Scientist: The target is a post-transcriptional regulator from Bacillales, possibly one domain of it: MSEKELMRCIEDLCNIKAEEFRMYGYENVTGEQIWACVSENYRRGWPRLNRLVNDIMSLKANRFMNWLMLSVYKD

The starting design is a 76-residue minibinder: NEDEGLTEEEREERFLRGLKELMPPKEKALAEAREIRDDLRRRGKSEEAIEQAVELARRILEVFDELILRLAAENA

Predicted complex (target, then binder):
């Protein structure tokens, strides 16, 4: 199994999560933003697949929006 | 790395543990897609908007099916 195939699955999960947020009315959410938010915690090391999947799929909209607002400030 | 030193029983246990850990996030994601669909219906939104929520659930099933196949391949 290749690392490239894993990254494609991660991209797909993030795009699914972004679509979910857009359906809740959070405009302009992209899968790239979802990944940036979730992966911020991975600077200490990559999690196992199961944890990675859970982190993406359990991300709450209020946590993501708070991160997004703060990321503009941290620039 | 390699599975050398693992019995077939140990590889199966590793697969089943991984599968058990994937099920809660899958179930939660499907429940959220269903709630989006139900909420759109309650608010009288277009059939196209409701179908997008149904399609989201289908995409979730497809991606998790692929993740499960990966997990199985890693533990074969």
């Amino acid at each position: 199994m290749s690392e490239k195939e894993l990254m494609r699955c991660i991209e797909d999960l993030c795009n699914i999560k972004a679509e979910e947020f857009r359906m809740y009315g959070y405009e302009n959410v992209t899968g790239e933003q979802i990944w940036a938010c979730v992966s911020e915690n991975y600077r200490r090391g990559w999690p196992r697949l199961n944890r990675l999947v859970n982190d993406i799929m359990s991300l709450k909209a209020n946590r993501f929006m708070n991160w997004l607002m703060l990321s503009v400030y941290k620039d | 790395n390699e599975d050398e030193g693992l019995t077939e029983e140990e590889r199966e246990e590793r697969f089943l543990r991984g599968l058990k850990e994937l099920m809660p996030p899958k179930e939660k994601a499907l429940a959220e897609a269903r709630e989006i669909r139900d909420d759109l219906r309650r608010r009288g939104k277009s059939e196209e908007a409701i179908e997008q929520a149904v399609e989201l659930a289908r995409r979730i099933l497809e991606v998790f099916d692929e993740l499960i196949l990966r997990l199985a391949a890693e533990n074969a």

Where do they meet?

Colleague: Two binder helices lie against a largely helical surface. The target offers nonpolar residues such as Leu13, Ile16, Met23 and Val53, along with polar ones such as Asp12, Glu20 and Asn50. All the structures and outcomes here come from computation, not experiment. Each design is made from the best so far, the template.

Scientist: Does Leu22 to Asp make a stronger binder than the template, or a weaker one?

Colleague: A far weaker one, by prediction. Leu22, in the binder's first helix, rests against the target's Asn50 and Val53. With Asp, no reliable bound arrangement emerges, plausibly because burying a charge beside valine is costly.

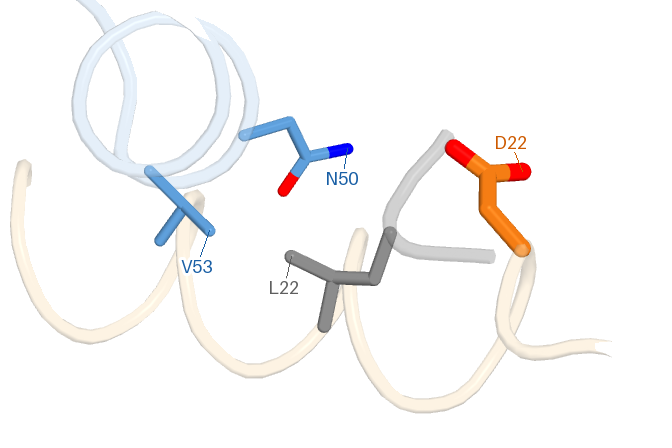
Leu22 to Asp, overlaid on the template's pose, with the old side chain gray, the new one orange, and target Asn50 and Val53 blue. Throughout, dashed lines are the polar contacts of just the one model drawn; only those that persist from model to model count as bonds in the text.

Scientist: How would you describe the impact of Phe64 to His?

Colleague: Strongly negative, most likely. Phe64, in the second helix, also meets the target's Val53, and the His variant cannot be placed with confidence. A smaller, polar ring probably suits this greasy patch poorly.

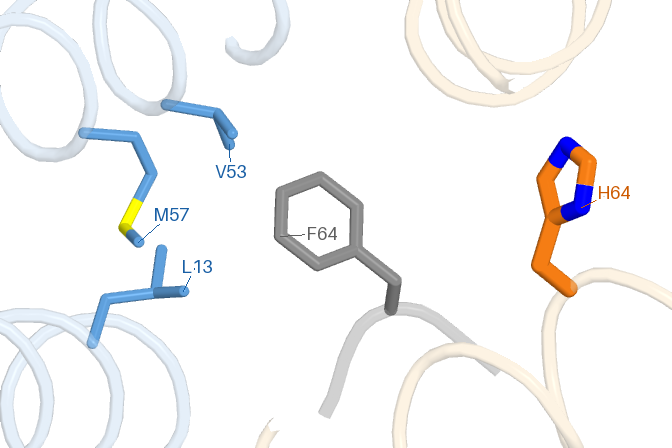
Phe64 to His, overlaid on the template's pose, near target Leu13, Val53 and Met57.

Scientist: Does Leu40 to Arg raise, lower or preserve binding?

Colleague: It raises predicted binding greatly, and this design becomes the template. Leu40, in the first helix, has no lasting target contact, whereas Arg reaches the target's Met23. Its longer side chain may extend the interface. The gain comes despite a lost salt bridge between binder Arg70 and target Glu5.

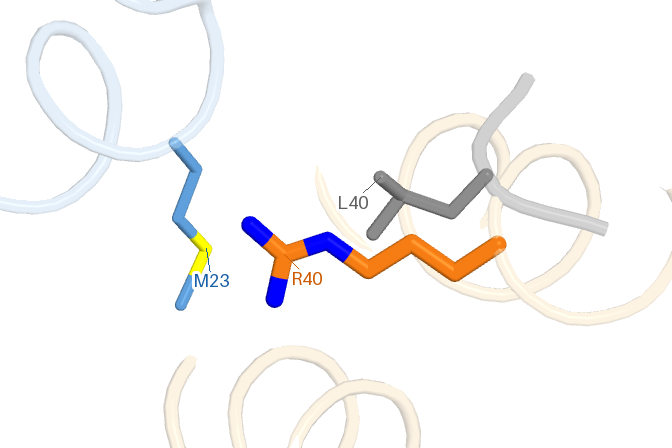
Leu40 to Arg, with target Met23.

Scientist: Would Leu67 to Tyr strengthen the binder's grip?

Colleague: No, the modelled grip weakens sharply. From the second helix, Leu67 nestles among the target's Cys9, Leu13, Leu49 and Val53. Tyr leaves the pose uncertain, suggesting there is little room for a large ring with a hydroxyl.

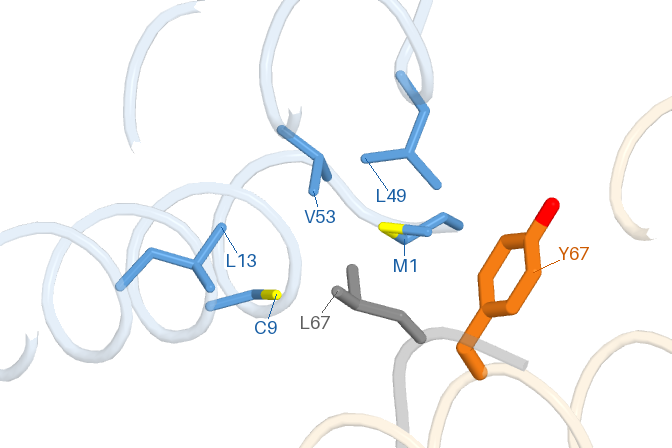
Leu67 to Tyr, overlaid on the template's pose, among target Cys9, Leu13, Leu49 and Val53.

Scientist: Is Glu32 to Asn, together with Arg59 to Val, expected to keep, gain or lose binding?

Colleague: It is expected to lose binding. In the first helix, Asn32 trades a like-charge encounter with the target's Glu20 for a hydrogen bond. In the second, Val59 touches the target's Ile16, as Arg did. Binder Phe64 also gains target Leu13, and binder Arg70 regains its salt bridge. These contacts look favorable and don't explain the loss.

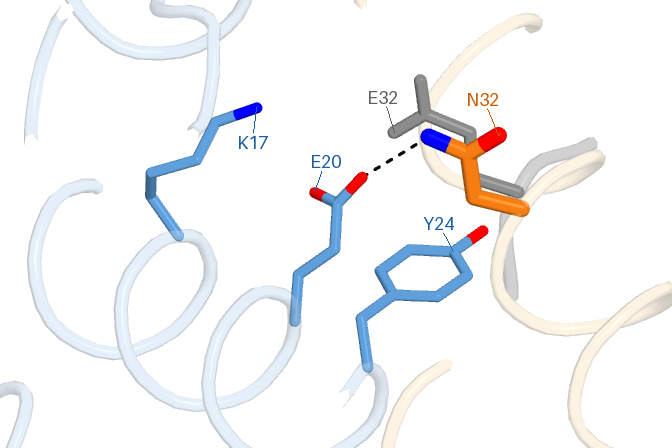
Glu32 to Asn, with target Lys17, Glu20 and Tyr24.

Scientist: Which better describes Leu22 to Gln, a stronger binder or a weaker one?

Colleague: A much weaker one in the prediction. Leucine's fit against the target's Asn50 and Val53 gives way to an unreliable pose. Gln is neutral, so charge alone cannot explain both this and Asp. The likelier common cause is lost hydrophobic packing.

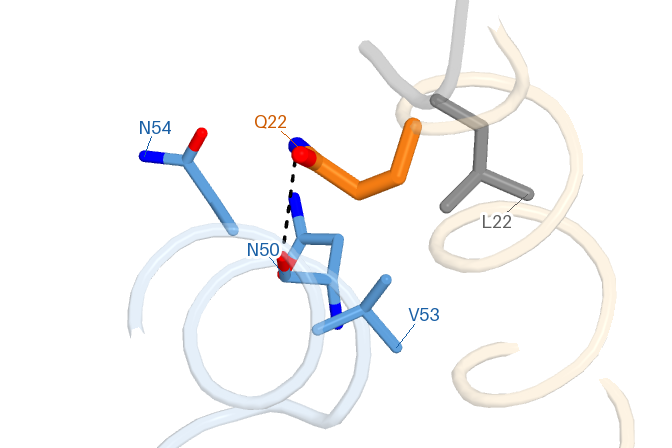
Leu22 to Gln, with target Asn50, Val53 and Asn54.

Scientist: What is the impact of Arg59 to Val alone?

Colleague: Very negative, the prediction says. Val still meets the target's Ile16, and binder Phe64 gains target Leu13, but binder Leu56 loses its hold on Ile16. A short, branched side chain may disturb the helix's packing. The earlier pair fares less badly, hinting that Asn32 offsets some of the damage.

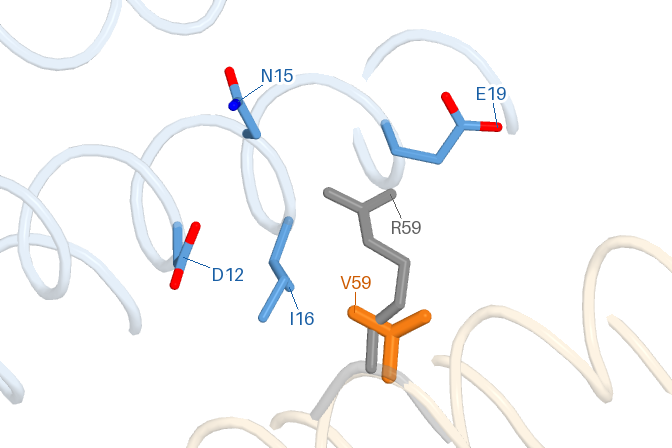
Arg59 to Val, with target Asp12, Asn15, Ile16 and Glu19.

Scientist: Do Glu35 to Ala and Glu66 to Arg together raise, lower or preserve binding?

Colleague: They raise computed binding, and both enter the template. Neither glutamate has a stable target contact, nor does Ala35 in the first helix. Arg66, in the second, lies against the target's Cys9 and forms a salt bridge with its Asp12. Binder Val63 also gains Cys9, and binder Arg70 hydrogen-bonds to the backbone of target Ser2, though binder Arg40 slips off target Met23. The charge reversal is a plausible cause, but neither replacement is tested alone.

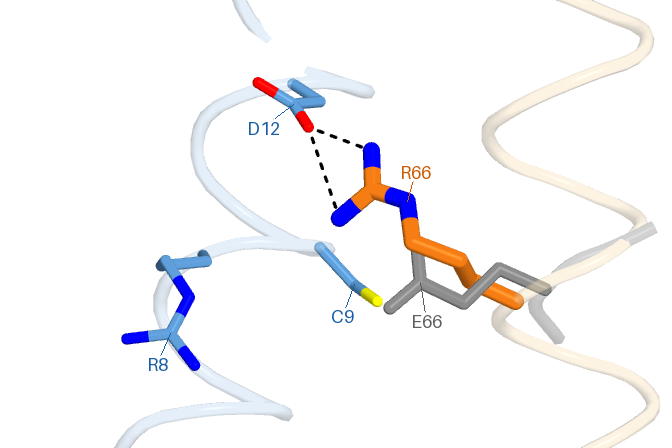
Glu66 to Arg, with target Arg8, Cys9 and Asp12.

Scientist: Would Gln52 to His with Ala53 to Glu tighten the grip?

Colleague: No, the predicted grip is far weaker. Both original residues, in the binder's second helix, only graze the target's Met23, yet the variant has no trustworthy pose. The new Glu might be repelled by the target's Glu19 and Glu20, but either replacement could be responsible.

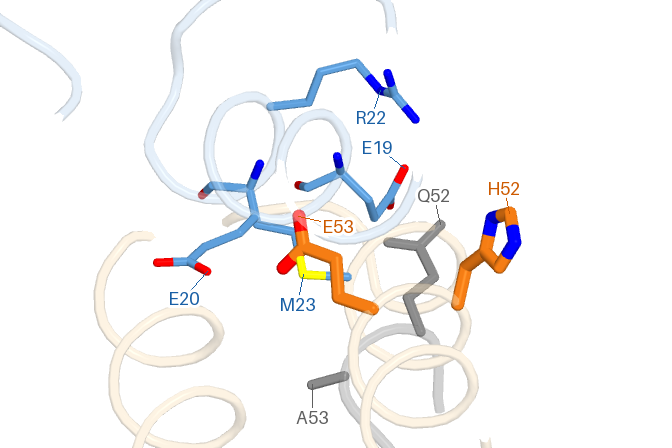
Gln52 to His and Ala53 to Glu, overlaid on the template's pose, near target Glu19, Glu20, Arg22 and Met23.

Scientist: Should I expect Glu2 to Gln to keep, gain or lose binding?

Colleague: Expect it to keep binding about level, so the template stays. This position lies in a binder loop, where neither side chain holds on to the target.

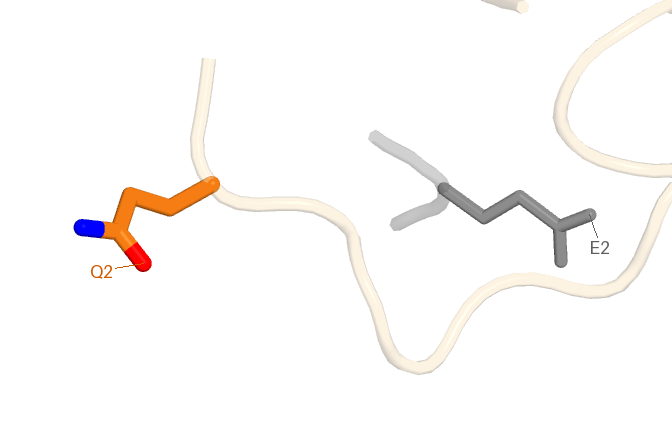
Glu2 to Gln, with the old binder overlaid on the new pose and no target residue near enough to draw.

Scientist: Is the Pro25 to Thr variant a stronger binder or a weaker one?

Colleague: A stronger one, as modelled, and it becomes the template. Pro25, in the first helix, contacts the target's Val53 and Met57. Thr keeps Met57 and adds a hydrogen bond to target Asn54, which proline's side chain cannot offer and which may explain the gain. Meanwhile, target Leu49 changes partners from binder Leu67 to Arg70, and binder Leu22 leaves target Asn50.

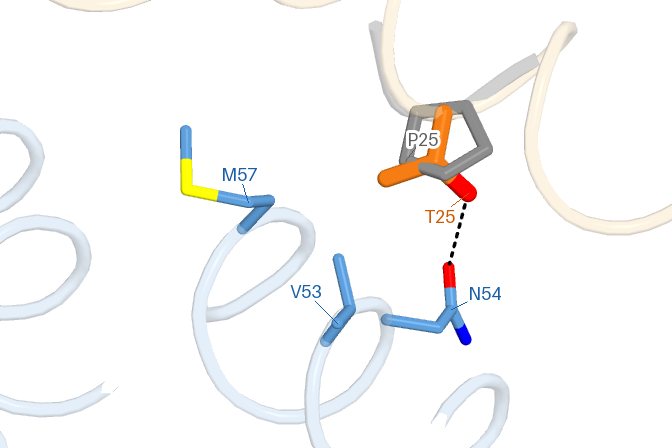
Pro25 to Thr, with target Val53, Asn54 and Met57.

Scientist: How would you describe the impact of Glu74 to Asp?

Colleague: Negligible, most likely, and the template is unchanged. Glu74, near the end of the second helix, only brushes the target's Leu49, so little seems lost when the shorter Asp makes no regular contact.

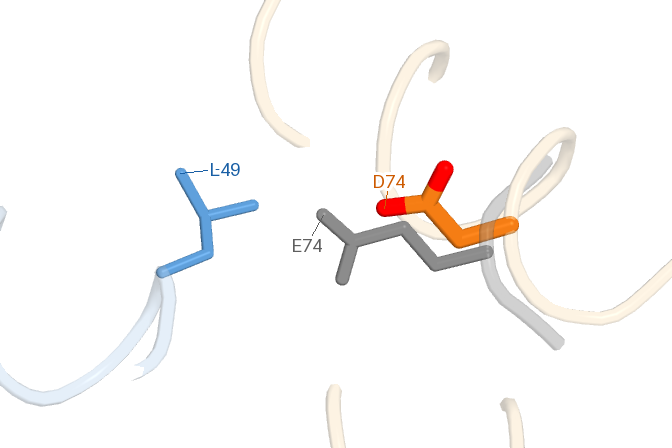
Glu74 to Asp, with target Leu49.

Scientist: Does Gly18 to Tyr raise, lower or preserve binding?

Colleague: It lowers predicted binding. Gly18, in the first helix, hydrogen-bonds through its backbone to the target's Asn50, whereas Tyr leans on target Arg48. Binder Leu67 takes target Leu49 back from Arg70, and binder Val63 loses target Cys9. Glycine's small size may allow a close approach that the ring prevents.

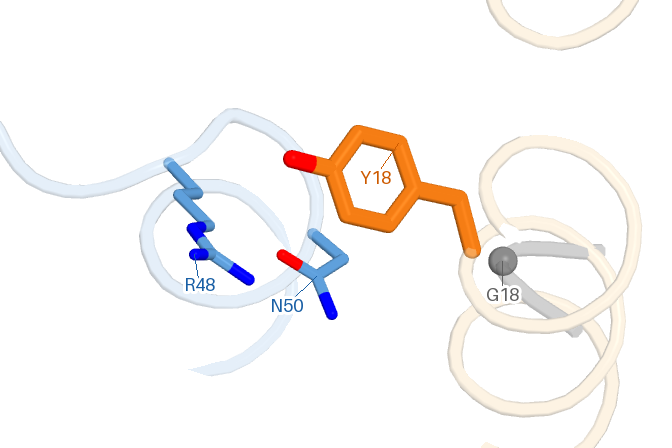
Gly18 to Tyr, with target Arg48 and Asn50.

Scientist: Would Glu74 to Tyr strengthen the grip?

Colleague: No, the computed grip weakens. Like Glu, Tyr scarcely reaches the target's Leu49, and binder Arg70 loses its contact there. Since Asp is tolerated, the ring's bulk may be unsettling that neighbor.

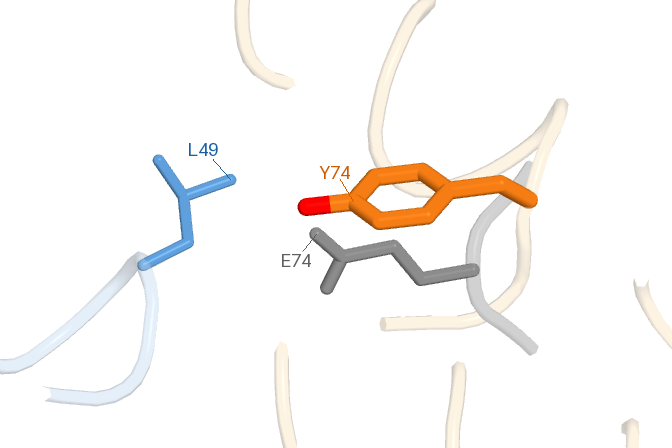
Glu74 to Tyr, with target Leu49.

Scientist: Is Glu32 to Ile plus Leu67 to Arg likely to keep, gain or lose binding?

Colleague: It is predicted to lose a great deal, with no dependable pose. Ile removes a like charge near the target's Glu20, but Arg puts a charge where leucine sits among target Cys9, Leu13 and Val53. The Tyr result at binder position 67 makes Arg the likelier culprit, though this pair cannot prove it.

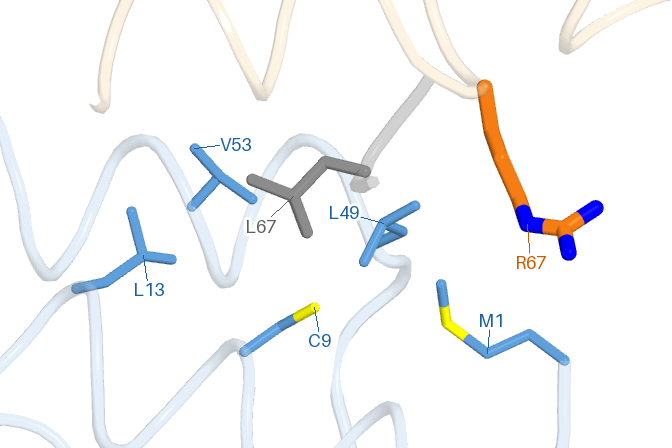
Leu67 to Arg, overlaid on the template's pose, among target Cys9, Leu13, Leu49 and Val53.

Scientist: Do Glu2 to Gln and Arg59 to Lys give a stronger binder or a weaker one?

Colleague: Neither; predicted binding is about equal, and the template stays. The loop position remains out of contact. Lys59 keeps arginine's contact with the target's Ile16 and adds a salt bridge to its Glu19, without evident benefit. Unlike Val, it retains length and positive charge, which may be why it is tolerated.

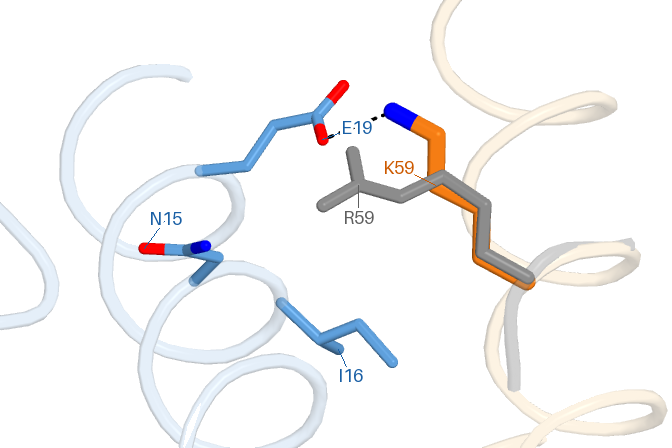
Arg59 to Lys, with target Asn15, Ile16 and Glu19.

Scientist: What impact does Leu71 to Ala have?

Colleague: A negative one, by prediction. Leu71, in the second helix, lightly touches the target's Leu49 and Asn50, while Ala only skims Leu49. Binder Leu22 gains target Asn50 and binder Phe64 gains target Met57, but binder Gly18 loses its hydrogen bond to Asn50. Leucine may help hold that bond in place.

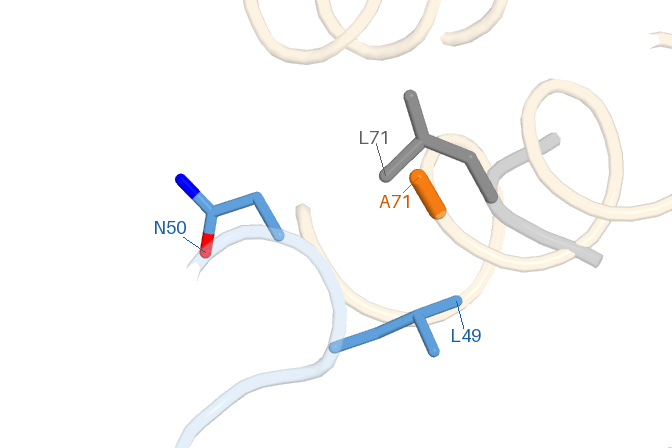
Leu71 to Ala, with target Leu49 and Asn50.

Scientist: Which design is best overall?

Colleague: The one carrying Pro25 to Thr, Glu35 to Ala, Leu40 to Arg and Glu66 to Arg. Its interface is confidently modelled, and it is predicted to bind far better than the start: NEDEGLTEEEREERFLRGLKELMPTKEKALAEARAIRDDRRRRGKSEEAIEQAVELARRILEVFDRLILRLAAENA

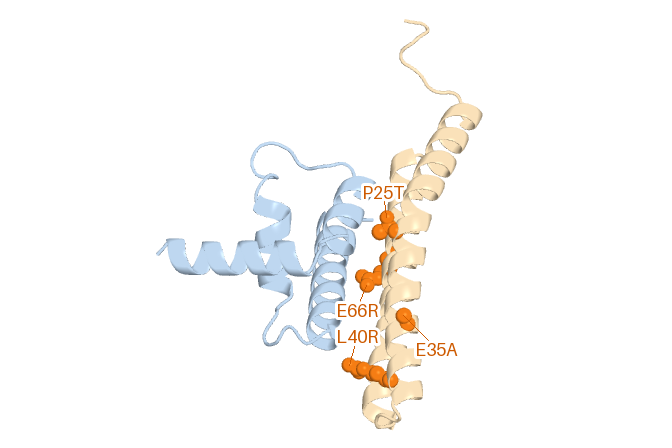
The final complex, with the target pale blue, the binder pale orange, and side chains that differ from the start as orange spheres.

Scientist: So what does this target want from a binder?

Colleague: The predictions favor a hydrophobic center, with binder Leu22, Phe64 and Leu67 around target Val53, and Leu67 also against target Cys9 and Leu13. Binder Ile36, Leu56, Ile60 and Val63 extend that surface toward target Ile16 and Met23, though none is varied here.

Around it, they favor binder Gly18 and Thr25 for hydrogen bonds to target Asn50 and Asn54, with binder Leu71 in apparent support. They also favor long, positive side chains on the binder: Arg40, which meets target Met23 again in the final design, Arg or Lys at 59 over target Ile16, and Arg66, introduced alongside Ala35, opposite target Asp12.

Conservative replacements at binder positions 2 and 74 make little predicted difference. The predictions argue against polar residues at 22 and 64, Tyr and probably Arg at 67, Tyr at 18 or 74, shortening 59 to Val or 71 to Ala, and pairing His52 with Glu53.